# Fitting a helical minibinder to cytosine deaminase

This site on a Microbacteriaceae cytosine deaminase poses a mixed chemical problem: loops carrying acidic side chains, an arginine and exposed backbone lie beside helices with nonpolar patches. A binder has to suit both kinds of surface at once.

Target sequence: MSAADADGRVYTTDAEKLSVATAEARRGAGAGGIPIGAALFDSEGRLLGSGHNRRVQDGDASMHAETNAFRNAGRQRSYRDTVMVTTLSPCWYCSGLVRQFGIGRVIVGDDRNFLGGQDWLAEYGVEVTVVNNPELVAMMGAFIESNPELWNEDIGEE

Starting binder, 85 residues: NAELEREERRLERKGRRIVQKVKQVARIAQEVKDAMDSGDNSEEAQAAIAVDLKVIASQIRWIRPAAEKLAKQRREHREARRRHQ

Structure prediction before any mutation:
Amino acid sequence: MSAADADGRVYTTDAEKLSVATAEARRGAGAGGIPIGAALFDSEGRLLGSGHNRRVQDGDASMHAETNAFRNAGRQRSYRDTVMVTTLSPCWYCSGLVRQFGIGRVIVGDDRNFLGGQDWLAEYGVEVTVVNNPELVAMMGAFIESNPELWNEDIGEE
Amino acid sequence: NAELEREERRLERKGRRIVQKVKQVARIAQEVKDAMDSGDNSEEAQAAIAVDLKVIASQIRWIRPAAEKLAKQRREHREARRRHQ
């Protein structure tokens, strides 16, 4: 479920924001998919949209957690002051999405299992906060161990 | 030969991805060393180290067969190019 929190709840800490992405990752895993979740927040900490990787569920290789969360946030006037939260370091094209729309900050739950474009983002002025939550790192690690072919497919490997 | 050129580029990309993963393992290993040298013996610090060591082991299990397969594919490609020259 990627809908914004309709009651206007404000998420004030990085841990609270990461918990939204974590819930998406768990929901995706529960539906048989890759356990990666993401969420987009405005500058005041309100949830704009959330989502999880849909490669398996929808058969859509382009629907990563970040792109799904971004889509579900809907059309925004500007993304400059938004925060993208993801349970796993963003890949190259999701990092490109962050740069293209000027998303100012990214919170990363796990840069151990995969290191995508986050160094590139930091080089170009995006504020990157890496949490490396042990439960997220363990969850993704277990998935990769159990599903190496599916994981390779999602990262463009053989 | 367009097919040979496409295969060469594919193998080069795979090689770069393997190198990137080796560099990530080295980065994690350095962070584990720094954490061990810090003197922080808290349960939280120990748990983070244990998770990182498990990730390193898992990444190496991925890297080894990928590297062996790439080496084989590169030998086959070099032989194919030699026959075409």

All structures and outcomes here come from computed predictions, not measurements. Residues numbered above 100 are the target's, and the others named are the binder's. Each mutant is made from, and compared with, the running best, initially the starting binder.

## 1. K14→R and D37→N

Do K14→R and D37→N make a stronger binder, a weaker one, or no difference? No difference is predicted, so neither is kept. On helix 1, R14 gains a salt bridge to target E158, to no evident benefit. Position 37 has no steady contact either way.

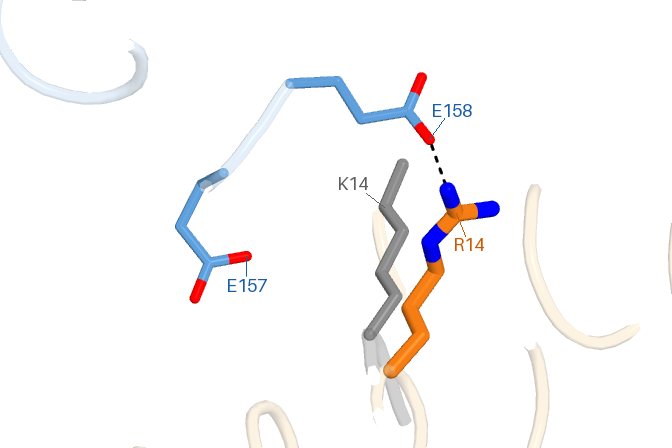
K14→R, with the old side chain gray, the new one orange, and target E157 and E158 blue. Here and below, any dashes link polar atoms that lie close in one sampled model; some don't hold up in repeat predictions, and the text doesn't count them.

## 2. Q24→M and D52→I

Do Q24→M and D52→I reduce binding? Yes, predicted binding falls, and both are dropped. Q24 hydrogen-bonds to the target's D111 backbone and rests against L115, while D52 forms a salt bridge with R112. Nonpolar replacements cannot supply those polar bonds, a plausible cause, though the mutant cannot be placed reliably.

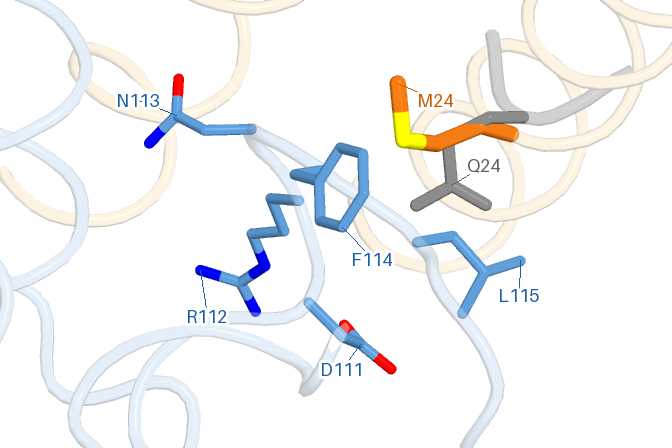
Q24→M with the target loop from D111 to L115.

## 3. A47→E

Does A47→E hurt binding? No, modelled binding is essentially unchanged, and A47 stays. This helix 2 alanine makes no lasting contact, and glutamate only grazes target P134, which offers it no charged partner.

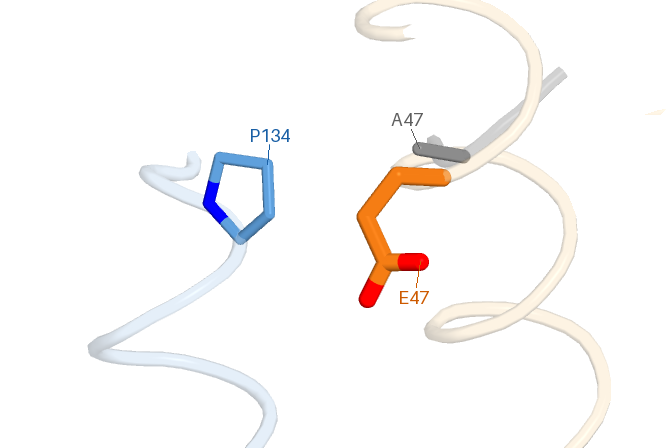
A47→E with target P134.

## 4. A57→P and A66→K

Are A57→P and A66→K together affinity-enhancing, reducing or neutral? Strongly enhancing, by prediction, and this mutant becomes the running best. Neither helix 2 alanine has a steady contact, nor does P57. K66 brushes target N152, E157 and E158, while elsewhere R27 loses its salt bridge to D111. Positive charge may suit the acidic loop, but these faint contacts hardly explain the gain, and neither change is tested alone.

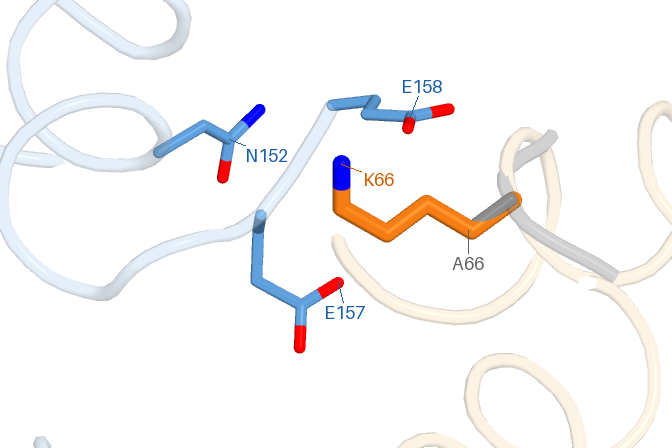
A66→K with target N152, E157 and E158.

## 5. A47→E and P65→E

What is the predicted effect of A47→E and P65→E on binding? Neutral, so neither is kept. E47 now lies against target P134, and D52 settles against R112, without apparent reward. Position 65, also on helix 2, remains without a steady partner.

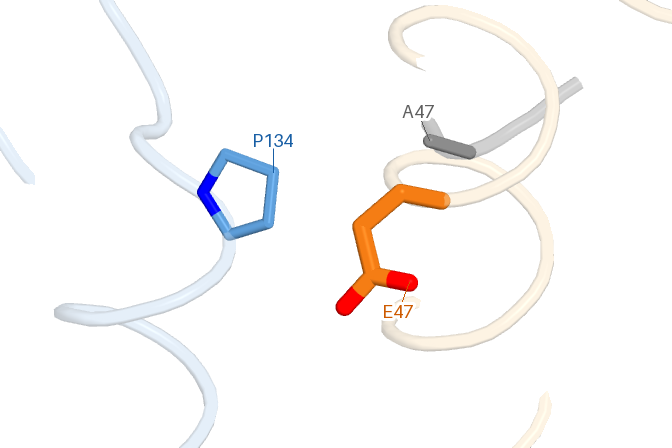
A47→E beside target P134.

## 6. Q59→L

Is the Q59→L mutant a stronger binder, a weaker one, or much the same? Much the same in the prediction, and Q59 stays. Either side chain only skims target R112 and N113 from helix 2. Elsewhere, R27 gains contact with L115, while Q24 loses its hydrogen bond to the D111 backbone.

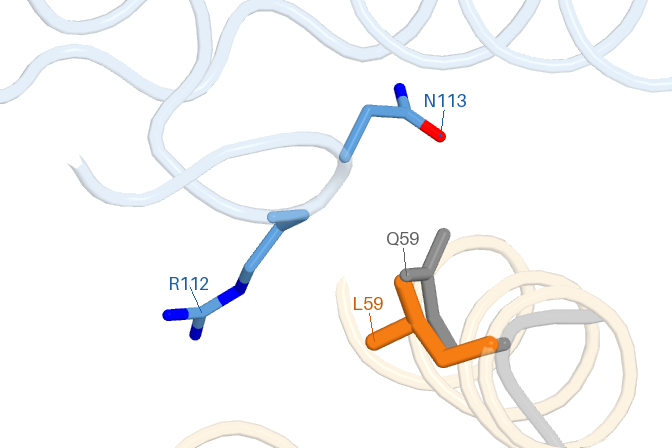
Q59→L with target R112 and N113.

## 7. Q24→N

Does Q24→N reduce binding? No, predicted binding rises greatly, giving a new running best. On helix 1, glutamine bonds to the target backbone at D111 and R112 and touches L115; the shorter asparagine keeps just the R112 bond.

Nearby, R17 and R27 gain hydrogen bonds to the I155 and D111 backbones respectively, and K21 gains a salt bridge to E157, although the R27–D119 bridge and W62–E157 contact go. The shorter amide may let the helix sit better against both loops.

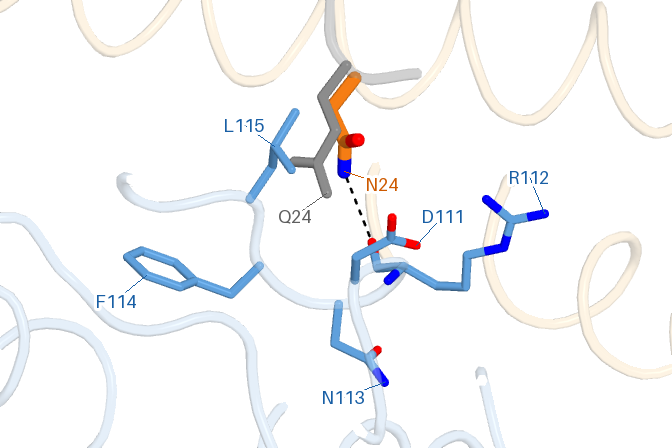
Q24→N with target residues D111 to L115.

## 8. D52→L

Does D52→L hurt binding? Yes, it is predicted to, and D52 stays. Leucine still touches target R112 from helix 2 but cannot form aspartate's salt bridge, and V51 loses contact with P134. This suggests that the position needs charge more than bulk.

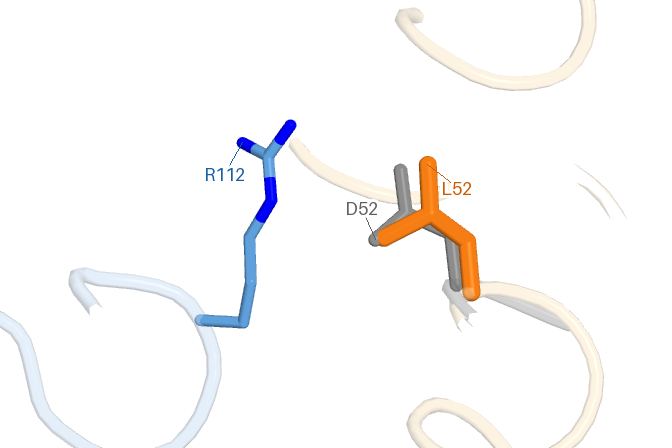
D52→L with target R112.

## 9. N24→H

Does N24→H enhance affinity, reduce it, or leave it alone? It reduces computed affinity, so N24 stays. Histidine moves the backbone hydrogen bond from target R112 to D111 and leans on R112, F114 and L115. However, the bonds that R17, K21 and R27 gain with asparagine disappear. The ring probably buys local contact at its neighbours' expense.

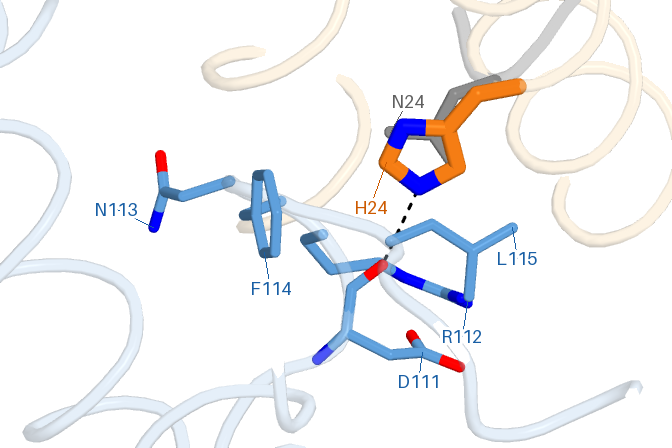
N24→H with target residues D111 to L115.

## 10. Q20→K and K69→R

What effect are Q20→K and K69→R expected to have on binding? Neutral, and the running best stands. K20 just reaches target L115 and G116 from helix 1, where glutamine has no steady contact. On helix 2, R69 trades lysine's salt bridge with E158 for a hydrogen bond to its backbone.

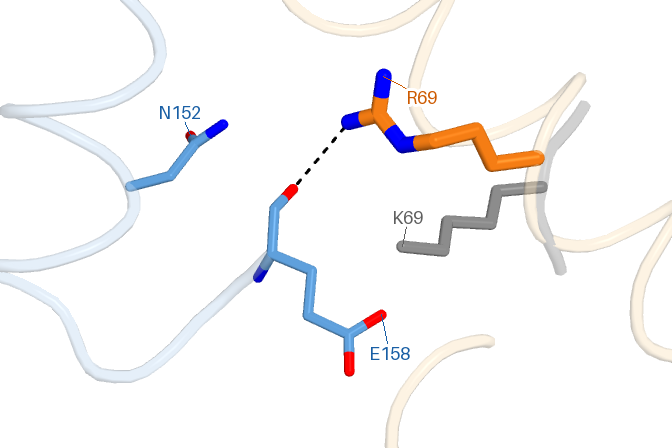
K69→R with target N152 and E158.

## 11. V51→F

Does V51→F give a stronger binder, a weaker one, or neither? A far weaker one, as modelled, so V51 stays. Both side chains sit against target P134 and V137. Further along helix 2, S58 loses its hydrogen bond to E145, Q59 shifts from N113's backbone to its side chain, and W62 gains packing against P148 and N152. The bulky ring seems to displace the helix.

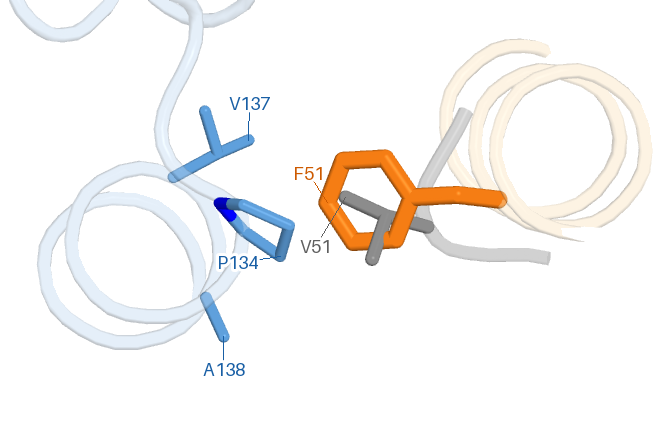
V51→F with target P134, V137 and A138.

## 12. R27→I

Does R27→I reduce binding? Yes, computed binding drops, and R27 stays. On helix 1, arginine grips target D111 through a salt bridge and a backbone hydrogen bond, whereas isoleucine makes no steady contact. R17 and N24 also lose bonds. Holding D111 apparently outweighs any repulsion between R27 and nearby target R112.

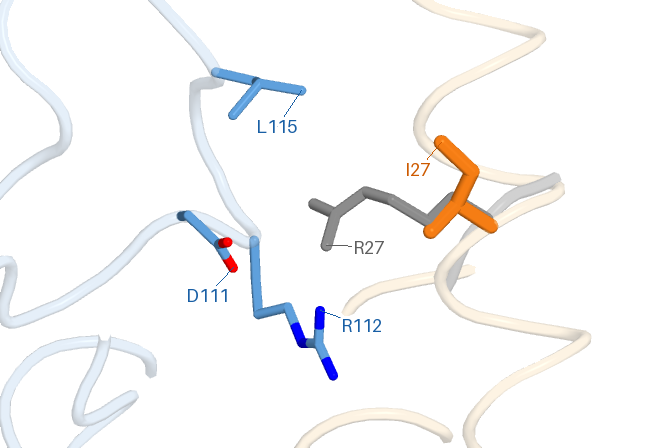
R27→I with target D111, R112 and L115.

## 13. K21→L and W62→D

Do K21→L and W62→D hurt binding? Yes, severely in the prediction, and both are discarded. K21 pairs with target E157, while W62, on helix 2, nestles against I144, W151 and I155 and hydrogen-bonds to N152. Neither replacement holds a contact, and R17 loses its backbone bonds. A small acid probably suits that nonpolar patch poorly, but either change could contribute.

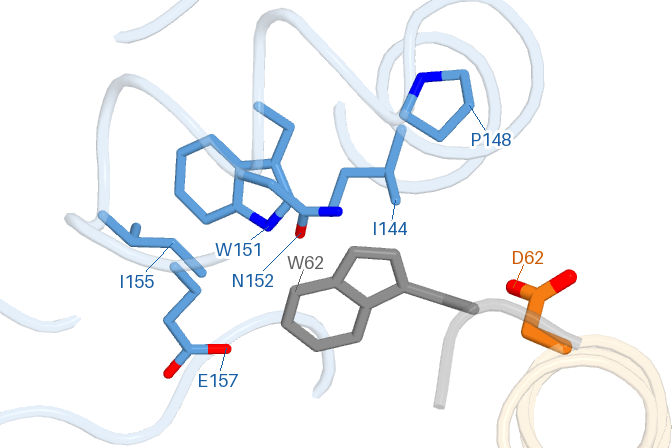
W62→D with target residues including I144, W151, N152 and I155.

## 14. S58→Y and W62→L

Is the pair S58→Y and W62→L affinity-enhancing, reducing or neutral? Reducing, by prediction, so neither is kept. Serine hydrogen-bonds to target E145; tyrosine lies against G141 and E145 and bonds to their backbones. L62 retains only tryptophan's I144 contact, and N24 and Q59 lose their backbone bonds. Crowding at 58, poorer coverage at 62, or both may be responsible.

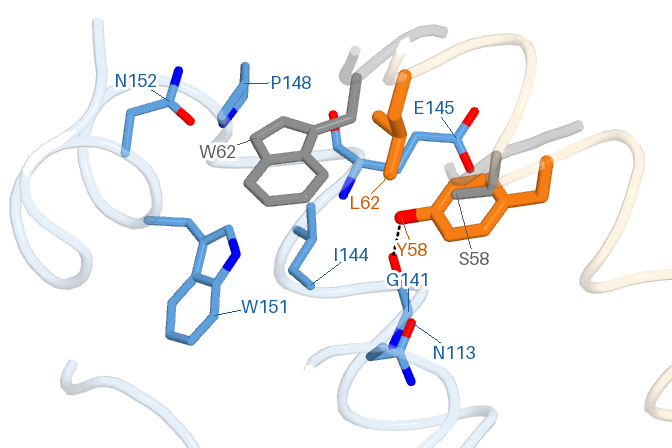
S58→Y and W62→L with target residues including G141, I144, E145 and W151.

## 15. D52→A and Q59→E

What is the predicted effect of D52→A and Q59→E on binding, in brief? Strongly negative, and both are dropped. In the running best, D52 pairs with target R112 and Q59 bonds to the N113 backbone. Alanine lacks the charge, and glutamate lacks the amide's hydrogen-bond donor. Either loss could matter, but the mutant's placement is too uncertain to show its contacts.

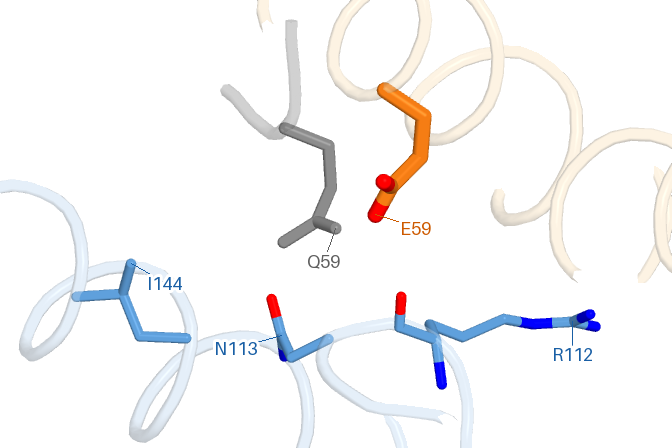
Q59→E with target R112, N113 and I144.

## What does this target want from a binder?

The overall best is mutant 7, which carries Q24→N, A57→P and A66→K. Its interface is confidently modelled, and it is predicted to bind far better than the start.

Final sequence: NAELEREERRLERKGRRIVQKVKNVARIAQEVKDAMDSGDNSEEAQAAIAVDLKVIPSQIRWIRPKAEKLAKQRREHREARRRHQ

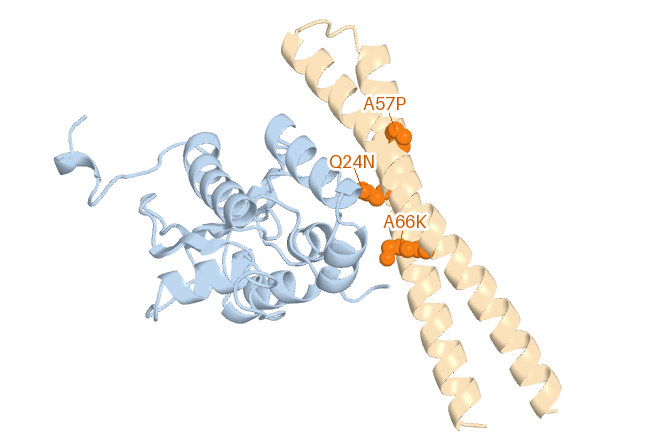
The final complex, with the target pale blue, the binder pale orange, and side chains that differ from the start as orange spheres.

The predictions favor matched charges. Binder K14, R17, K21, K66 and K69 face target E157 and E158, R27 holds D111, and R61 pairs with E145. Target R112 takes the acids E31 and D52, flanked by nonpolar I28 and V55. Of these, only R27 and D52 are tested singly.

They also favor a short amide at 24 against the loop backbone and a compact nonpolar side chain at 51. Tryptophan at 62 appears to suit the patch formed by target I144, W151 and I155, although that evidence, like the case for P57 and K66, comes from paired changes.

Extra contacts at the rim, as at 20 and 47, bring no predicted gain. The changes to avoid are rings at 24 or 51, nonpolar replacements for R27 or D52, and probably smaller side chains at 62.